The target is a perlucin-like protein from mosquitoes of the tribe Sabethini, and the sequence used here may represent just one domain. The site considered is made mostly of loops and mixes charged, polar and aromatic side chains.

Target sequence: MHFTVYLSSLLLLAITSFGQNGIPFNVGRFNKYVVINNRVNYFEAWRGCQYYGQQLASITTREENEILRELLDMPEHANHTYWIAGTDVGRKGSWIWITNNEPVVLFTNWGHVGPDMSQRQNCMTVGRFADDRTMWDDVECDQNMYFICERIPRKPIRYVS

The binder is a nanobody (VHH), whose framework carries the loops CDR1, CDR2 and CDR3.

Starting sequence: QVQLVESGGGLVQAGGSLRLSCAASGFTLSDKDTYWYRQAPGKEREWVAAIRKGDGRTRYADSVKGRFTISRDNAKNTVYLQMNSLKPEDTAVYYCNVIDLKGNGDLINYWGQGTQVTVSA

Computed backbone of the complex, before any changes:
């Protein structure tokens, strides 16, 4: 199932929206993230997002973090933690986003104590910290938690010539 | 039953010191990250300091670095906040916080009742 906003109407209006002065061309407010209320371990969450044609959420910019905050601040999402795509299972201390295999270095949002090198906590969650639910926490990957998927942008056809 | 009880607040002149205590019962503080938060009237609650489970590594908000020290006494199951060089801006109710993360991802927030710190100019 795709949560992609139908941009075909927006494509026609995108031509006219460049002509509609005062309306910013802004994609930062679409529903990029979705909560999945099925308690599973990290790897099952990773596969679970793929089952829906989505991927485990990565948070790579401040703008994405604000979209996530709006989601997590909804009352129905309170009092839970959620898997997101960060992990250092492959090499302790070397965090990556499993969804794009990129290092977690440009944007970071670790919680107040940061990840623990001396623990078996290799998988990333959000929702633990009362003052900012978007802050990241490292936990053991085999705990059963709800998870957050992100919609995969529609991909152009790749050419081989 | 889990309980957190803060104590040590009071009225102090600017430049003075106070030591806050957070005594826990019903669980072992060295097994949990422990946080101090504060809330001034009309303001959002803000994080002040944290001490990590196990190794006791500490972190501080920028506004209190160098002035406040968080510590843990495992034998007394108590976390302290030593507050030095106090400023009127430090006036707030101070809360001890532990978050119990269940294996199913549910959270139980444990807060103490809060202790008032008032710093007069």
């Amino acid at each position: 199932m795709h949560f992609t906003v139908y941009l075909s109407s927006l494509l026609l209006l995108a031509i006219t929206s460049f002509g509609q002065n005062g309306i910013p061309f802004n994609v930062g407010r679409f529903n990029k993230y979705v909560v999945i209320n099925n308690r599973v371990n990290y790897f099952e969450a990773w596969r679970g997002c793929q089952y829906y044609g989505q991927q485990l959420a990565s948070i790579t910019t401040r703008e994405e973090n604000e979209i996530l905050r709006e989601l997590l601040d909804m009352p129905e999402h309170a009092n839970h933690t959620y898997w997101i795509a960060g992990t250092d299972v492959g090499r302790k201390g070397s965090w990556i986003w499993i969804t794009n295999n990129e290092p977690v270095v440009l944007f970071t949002n670790w919680g107040h104590v940061g990840p623990d090198m001396s623990q078996r906590q290799n998988c990333m969650t959000v929702g633990r910290f009362a003052d900012d639910r978007t802050m990241w926490d490292d936990v053991e990957c085999d705990q059963n938690m709800y998870f957050i998927c992100e919609r995969i942008p529609r991909k152009p056809i790749r050419y081989v010539s | 039953q889990v309980q957190l009880v803060e104590s040590g607040g009071g009225l102090v002149q600017a430049g003075g010191s106070l030591r806050l205590s957070c005594a826990a019962s019903g669980f072992t503080l060295s097994d949990k990250d422990t946080y101090w938060y504060r809330q001034a009237p009309g303001k959002e609650r803000e994080w002040v300091a944290a001490i990590r489970k196990g190794d006791g590594r500490t972190r501080y908000a920028d506004s209190v670095k160098g002035r406040f020290t968080i510590s843990r006494d495992n034998a007394k199951n108590t976390v302290y906040l030593q507050m030095n060089s106090l400023k009127p801006e430090d006036t707030a109710v101070y809360y001890c916080n532990v978050i119990d993360l269940k294996g199913n991802g549910d959270l139980i927030n444990y807060w103490g009742q809060g202790t008032q710190v008032t710093v007069s100019a």

Residues are numbered sequentially along each chain, not by an antibody scheme. All structures and binding outcomes here are computed predictions, not laboratory measurements. Each candidate is made from, and compared with, the baseline: the best design so far.

## Candidate 1: positions 102 and 106

Lys102→Thr/Asp106→Trp removes two charges from CDR3. The starting design cannot be placed reliably on the target, so the original residues have no assignable contacts. Predicted affinity decreases. The placement stays uncertain, leaving no structural explanation.

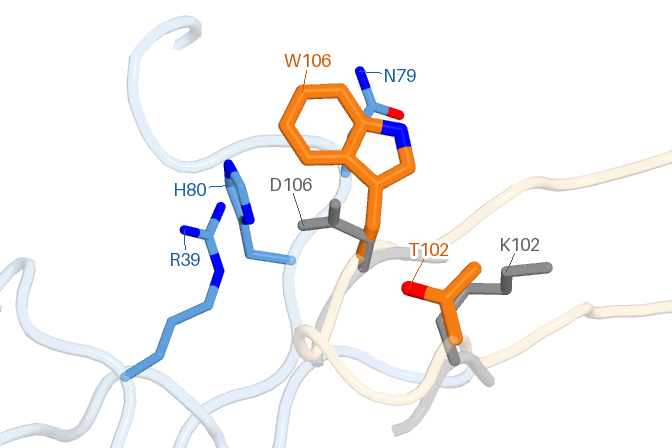
Lys102→Thr/Asp106→Trp with target Arg39, Asn79 and His80; old side chains are gray, new ones orange and target residues blue. Here and below, any dashes link polar atoms that lie close in one sampled model; the text counts only contacts that most of the models share.

## Candidate 2: histidine and leucine

Lys102→His/Asp106→Leu changes the same residues, whose partners are unknown. This is also a poorer predicted binder, with no dependable model of the complex to show why.

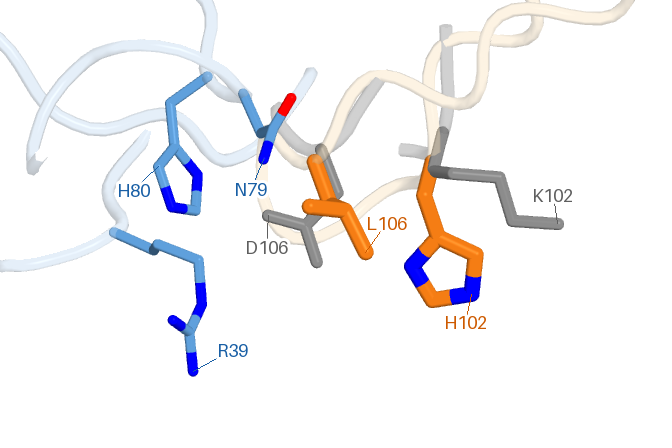
Lys102→His/Asp106→Leu beside target Arg39, Asn79 and His80.

## Candidate 3: positions 59 and 109

Arg59→Met/Asn109→Ala makes a CDR2 residue and a CDR3 residue nonpolar; neither has established contacts. Predicted affinity falls, and the binding geometry remains unresolved.

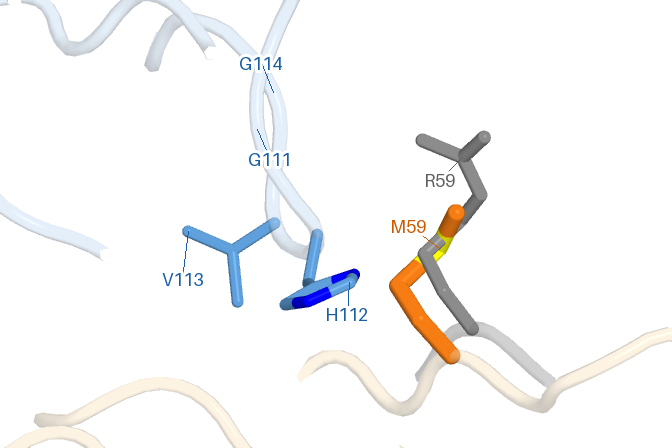
Arg59→Met with target Gly111, His112, Val113 and Gly114.

## Candidate 4: positions 59 and 106

Arg59→Ile/Asp106→Asn removes a positive and a negative charge, again without known partners. The result is a poorer predicted binder with no reliable contacts to interpret. The starting design is still the baseline.

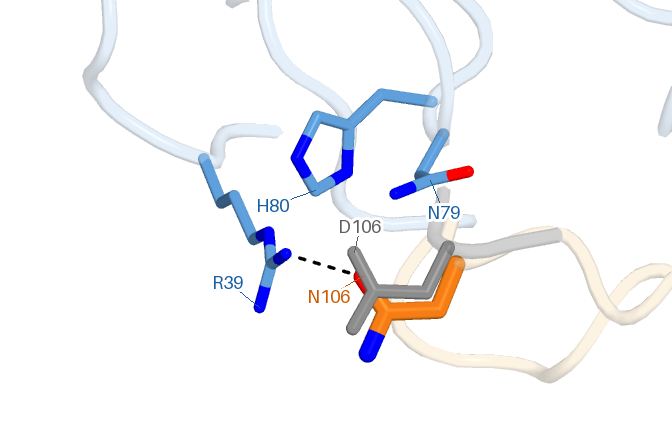
Asp106→Asn near target Arg39, Asn79 and His80.

## Candidate 5: glycine at 59

Arg59→Gly removes this CDR2 side chain altogether. Predicted affinity increases, and the candidate becomes the baseline.

The nanobody now takes a defined position, with its Gly59 grazing target His112 and Val113. Small size or backbone flexibility probably helps near this loop. Methionine and isoleucine also remove the charge without improving their candidates, although each comes with another mutation.

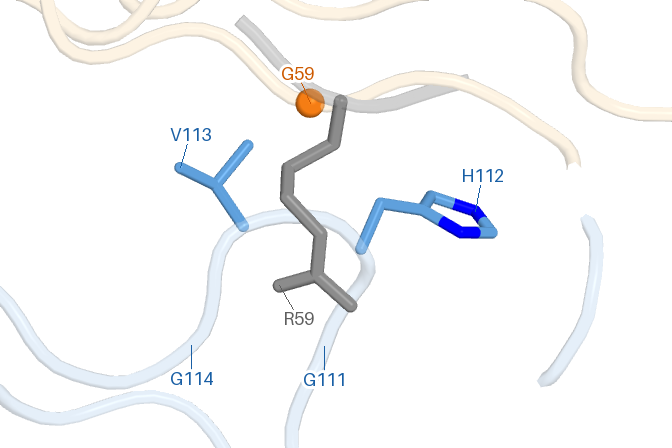
Arg59→Gly beside the target stretch from Gly111 to Gly114.

## Candidate 6: positions 104 and 105

Asn104→Val/Gly105→Gln alters CDR3 residues that hydrogen-bond through their backbones, Asn104 to target Arg39 and Gly105 to target Thr81. Predicted affinity decreases, and the placement becomes uncertain again. The new side chains may disfavor the loop shape these bonds require, but their effects cannot be separated.

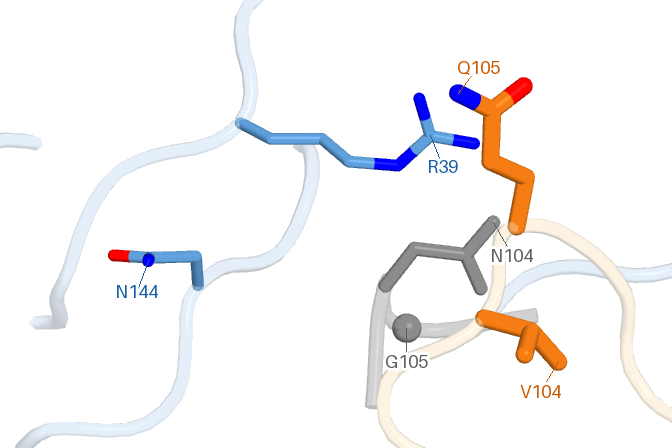
Asn104→Val/Gly105→Gln overlaid on the earlier design's pose, with target Arg39 and Asn144.

## Candidate 7: positions 57 and 105

Arg57→Asn/Gly105→Thr changes that glycine and a CDR2 arginine, which rests against target Val113 and hydrogen-bonds to the backbone of Val113 and Pro115. The candidate is a poorer predicted binder and has no clear orientation on the target. Losing either arginine's reach or glycine's flexibility could account for this.

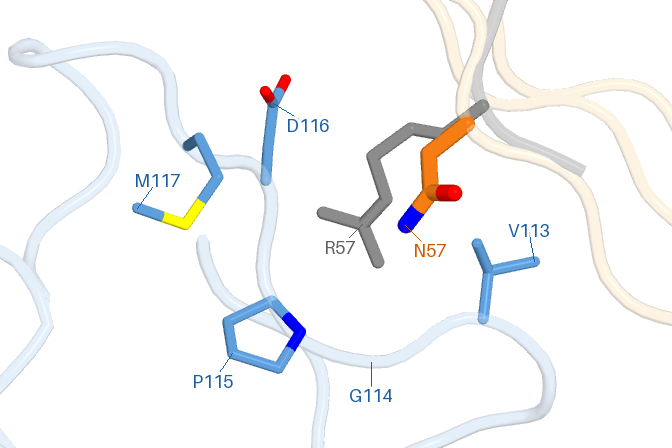
Arg57→Asn alongside target residues Val113 to Met117.

## Candidate 8: positions 104 and 107

Asn104→Glu/Leu107→Gln acts on CDR3. The Asn104 backbone bonds to target Arg39, while Leu107 lies against target His80, Thr81 and Arg128 and pairs backbone to backbone with Asn79. Predicted affinity increases, and both mutations carry forward.

Gln107 keeps the backbone pairing, leans on target Asn79, and adds hydrogen bonds to Thr81 and the Gly127 backbone. Glu104 meets target Gln143 and Asn144, bonding to the latter's backbone. Binder Asp106 gains contact with target Tyr146, although Gly105 loses a bond to target Thr81. Glutamine plausibly satisfies polar groups that leucine can only cover, but neither mutation is tested alone.

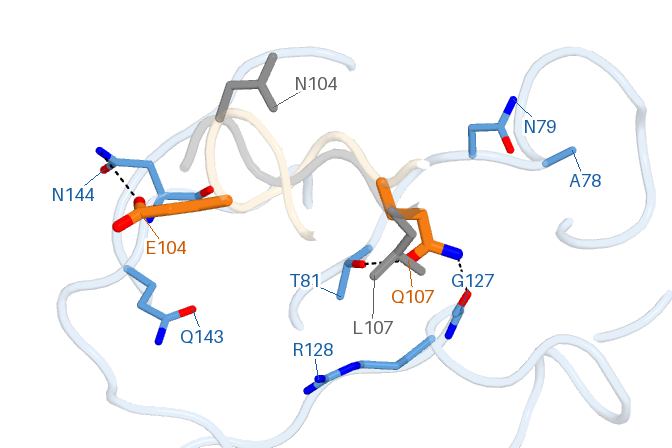
Asn104→Glu/Leu107→Gln among target Asn79, Thr81, Gly127, Arg128, Gln143 and Asn144.

## Candidate 9: positions 33 and 55

Asp33→Leu/Asp55→Asn neutralizes two acids. Asp33 in CDR1 forms a salt bridge with target Arg128, whereas Asp55 in CDR2 sits near the similarly charged target Asp116. The pair makes a poorer predicted binder.

Leu33 contacts target Arg128 without charge pairing, and Asn55 hydrogen-bonds to target Asp116 and Ser118. Those bonds look favorable, so leucine in a charged neighborhood is the likelier cost.

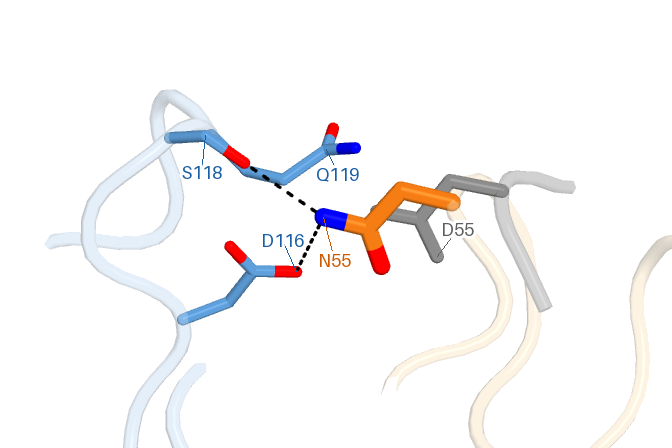
Asp55→Asn with target Asp116, Ser118 and Gln119.

## Candidate 10: serine at 57

Arg57→Ser shortens a side chain that now lies along target Val113 and Asp116, bonds to the Gly114 backbone and forms a salt bridge with Asp116. Predicted affinity decreases. Serine makes no consistent target contact, suggesting that arginine's length and charge matter here.

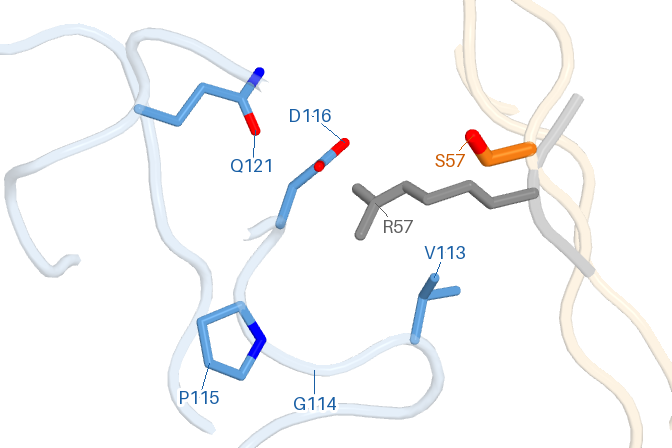
Arg57→Ser with target Val113 to Asp116 and Gln121.

## Candidate 11: positions 57 and 101

Arg57→Ser/Leu101→Phe replaces the same arginine together with a CDR3 leucine that only brushes target Thr81 and Arg128. This is a much poorer predicted binder.

Ser57 just reaches target Val113, Phe101 settles against target Met145, and binder Arg52 gains a hydrogen bond to target Gln121. The new contacts apparently cannot replace those of Arg57, and phenylalanine may add to the cost in this setting.

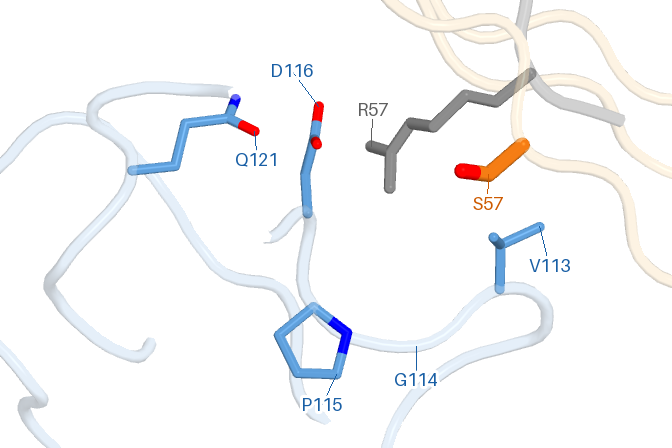
Arg57→Ser near target Val113, Gly114, Pro115, Asp116 and Gln121.

## Candidate 12: positions 55 and 101

Asp55→Asn/Leu101→Phe changes the acid near target Asp116 and the leucine in light contact with target Thr81 and Arg128. Predicted affinity increases greatly, and both mutations enter the baseline.

Asn55 hydrogen-bonds to target Asp116, and Phe101 now lies against target Arg128, which loses its salt bridge with binder Asp33 and its contact with binder Ile99. The amide probably turns repulsion into attraction, while an aromatic ring suits arginine's flat, charged group. Each mutation appears earlier in a poorer candidate, so a pair's outcome is no verdict on its members.

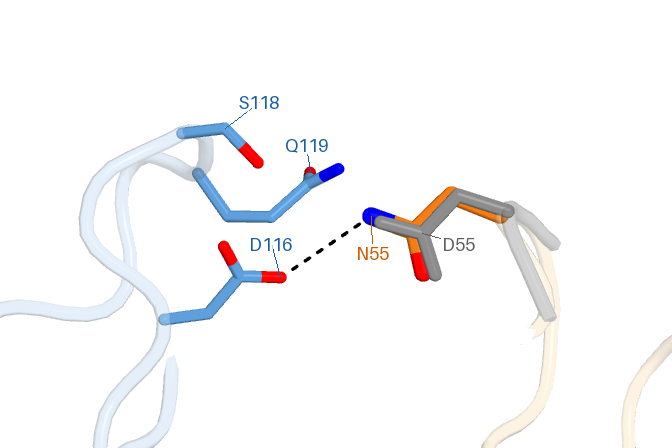
Asp55→Asn beside target Asp116, Ser118 and Gln119.

## Candidate 13: position 57 in a new background

Arg57→Ser is applied to the updated baseline, where arginine lies along the target loop, bonds to the Val113 and Gly114 backbone and pairs with Asp116. Predicted affinity drops sharply.

Ser57 hydrogen-bonds to target Asp116, but binder Asn55 no longer does. Binder Asp33 and Ile99 regain target Arg128. A short, neutral side chain seems an inadequate substitute even when it makes a bond.

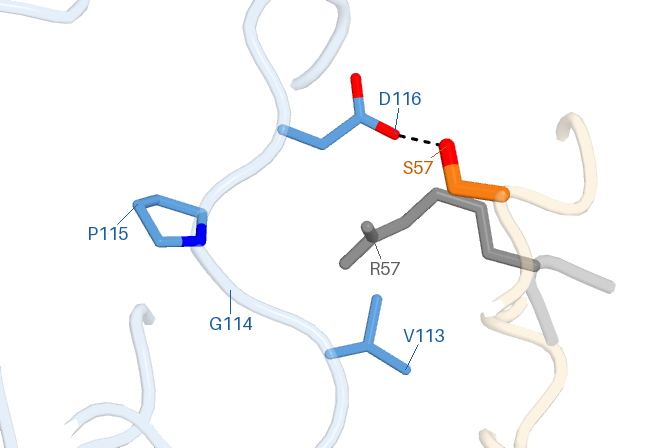
Arg57→Ser with the target loop from Val113 to Asp116.

## Candidate 14: positions 53 and 104

Lys53→Trp/Glu104→Asn replaces a CDR2 lysine close to the positive target Arg128 and reverts the glutamate that contacts target Gln143 and Asn144. The candidate is a better predicted binder and becomes the baseline.

Trp53 only skims target Gln121, and Asn104 recovers its backbone bond to target Arg39. Binder Gln107 gains contact with target Arg128, while Asp106 loses its packing against target Tyr146. Relief of charge repulsion is a plausible reason, though the reversion may contribute too.

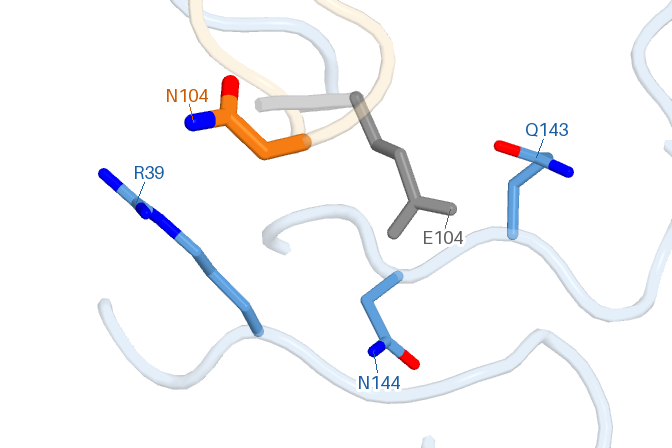
Glu104→Asn with target Arg39, Gln143 and Asn144.

## Candidate 15: positions 33 and 57

Asp33→Leu/Arg57→Ser changes an aspartate now in slight contact with target Phe129 and the arginine that engages target Val113, Gly114 and Asp116. A large decrease in predicted affinity follows.

Leu33 rests on target Phe129, but Ser57 scarcely reaches target Val113, and binder Asp106 loses its bond to target Tyr146. The missing arginine probably outweighs any hydrophobic gain.

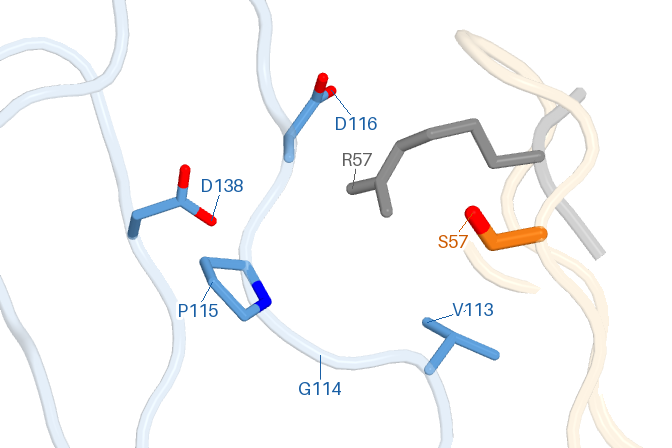
Arg57→Ser with target Val113 to Asp116 and Asp138.

## Candidate 16: positions 35 and 57

Tyr35→Thr/Arg57→Ser replaces that arginine along with a CDR1 ring lying against target His112 and Phe129. The result is a far poorer predicted binder.

Thr35 has no lasting target contact, Ser57 merely grazes target Val113, and binder Asn55 loses its bond to target Asp116. Both shortened side chains probably cost something, though the tyrosine's share is not isolated.

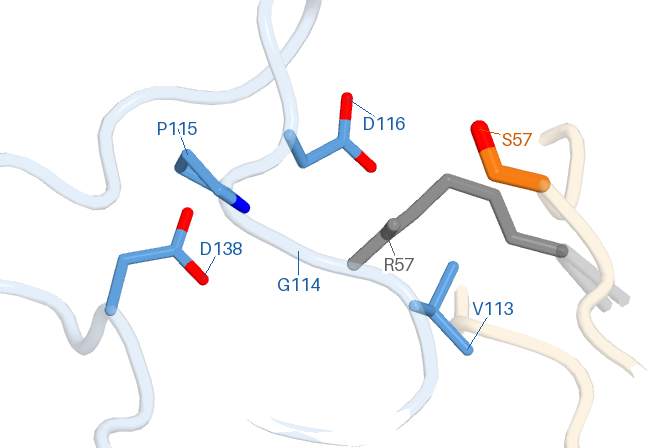
Arg57→Ser beside target Val113, Gly114, Pro115, Asp116 and Asp138.

## The resulting design

Candidate 14 is the best overall, a far better predicted binder than the start, with a confidently modelled interface. It carries Lys53→Trp/Asp55→Asn/Arg59→Gly/Leu101→Phe/Leu107→Gln.

Final sequence: QVQLVESGGGLVQAGGSLRLSCAASGFTLSDKDTYWYRQAPGKEREWVAAIRWGNGRTGYADSVKGRFTISRDNAKNTVYLQMNSLKPEDTAVYYCNVIDFKGNGDQINYWGQGTQVTVSA

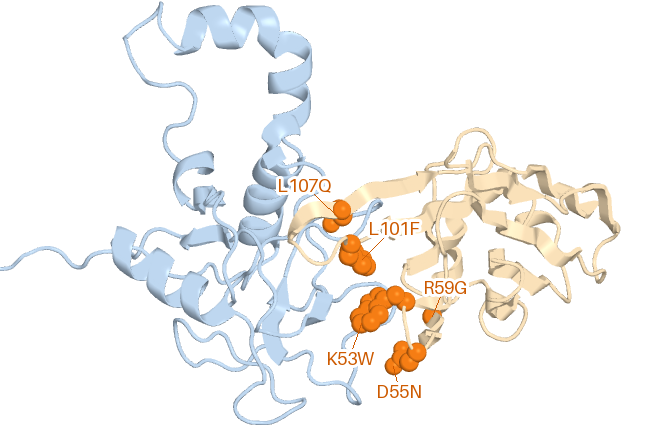
The final complex, with the target pale blue, the binder pale orange and side chains that differ from the start as orange spheres.

In CDR2, the predictions favor a long, positive side chain at 57 to reach target Asp116 and the nearby backbone. They also favor glycine at 59 and, on the evidence of paired mutations, a neutral amide at 55 and an uncharged residue at 53.

In CDR3, they favor an aromatic ring at 101 against target Arg128 and a polar amide at 107 near target Thr81, again judging from pairs. The backbones of binder Asn104, Gly105 and Gln107 hydrogen-bond to the target, while Asp106 pairs with target Arg39 and bonds to Tyr146.

Unchanged residues complete the modelled interface. Binder Tyr35, Arg52 and Ile99 surround target Phe129, and Arg52 also forms a salt bridge with target Asp137. The framework aromatics Tyr37, Trp47 and Trp111 meet target Asp131, His112 and Ala130, respectively.

The predictions argue most clearly against shortening binder Arg57. More tentatively, they disfavor bulk at binder positions 59 and 105, leucine at 33, loss of the ring at 35, and charges at 53 or 55 that match those of their target neighbors.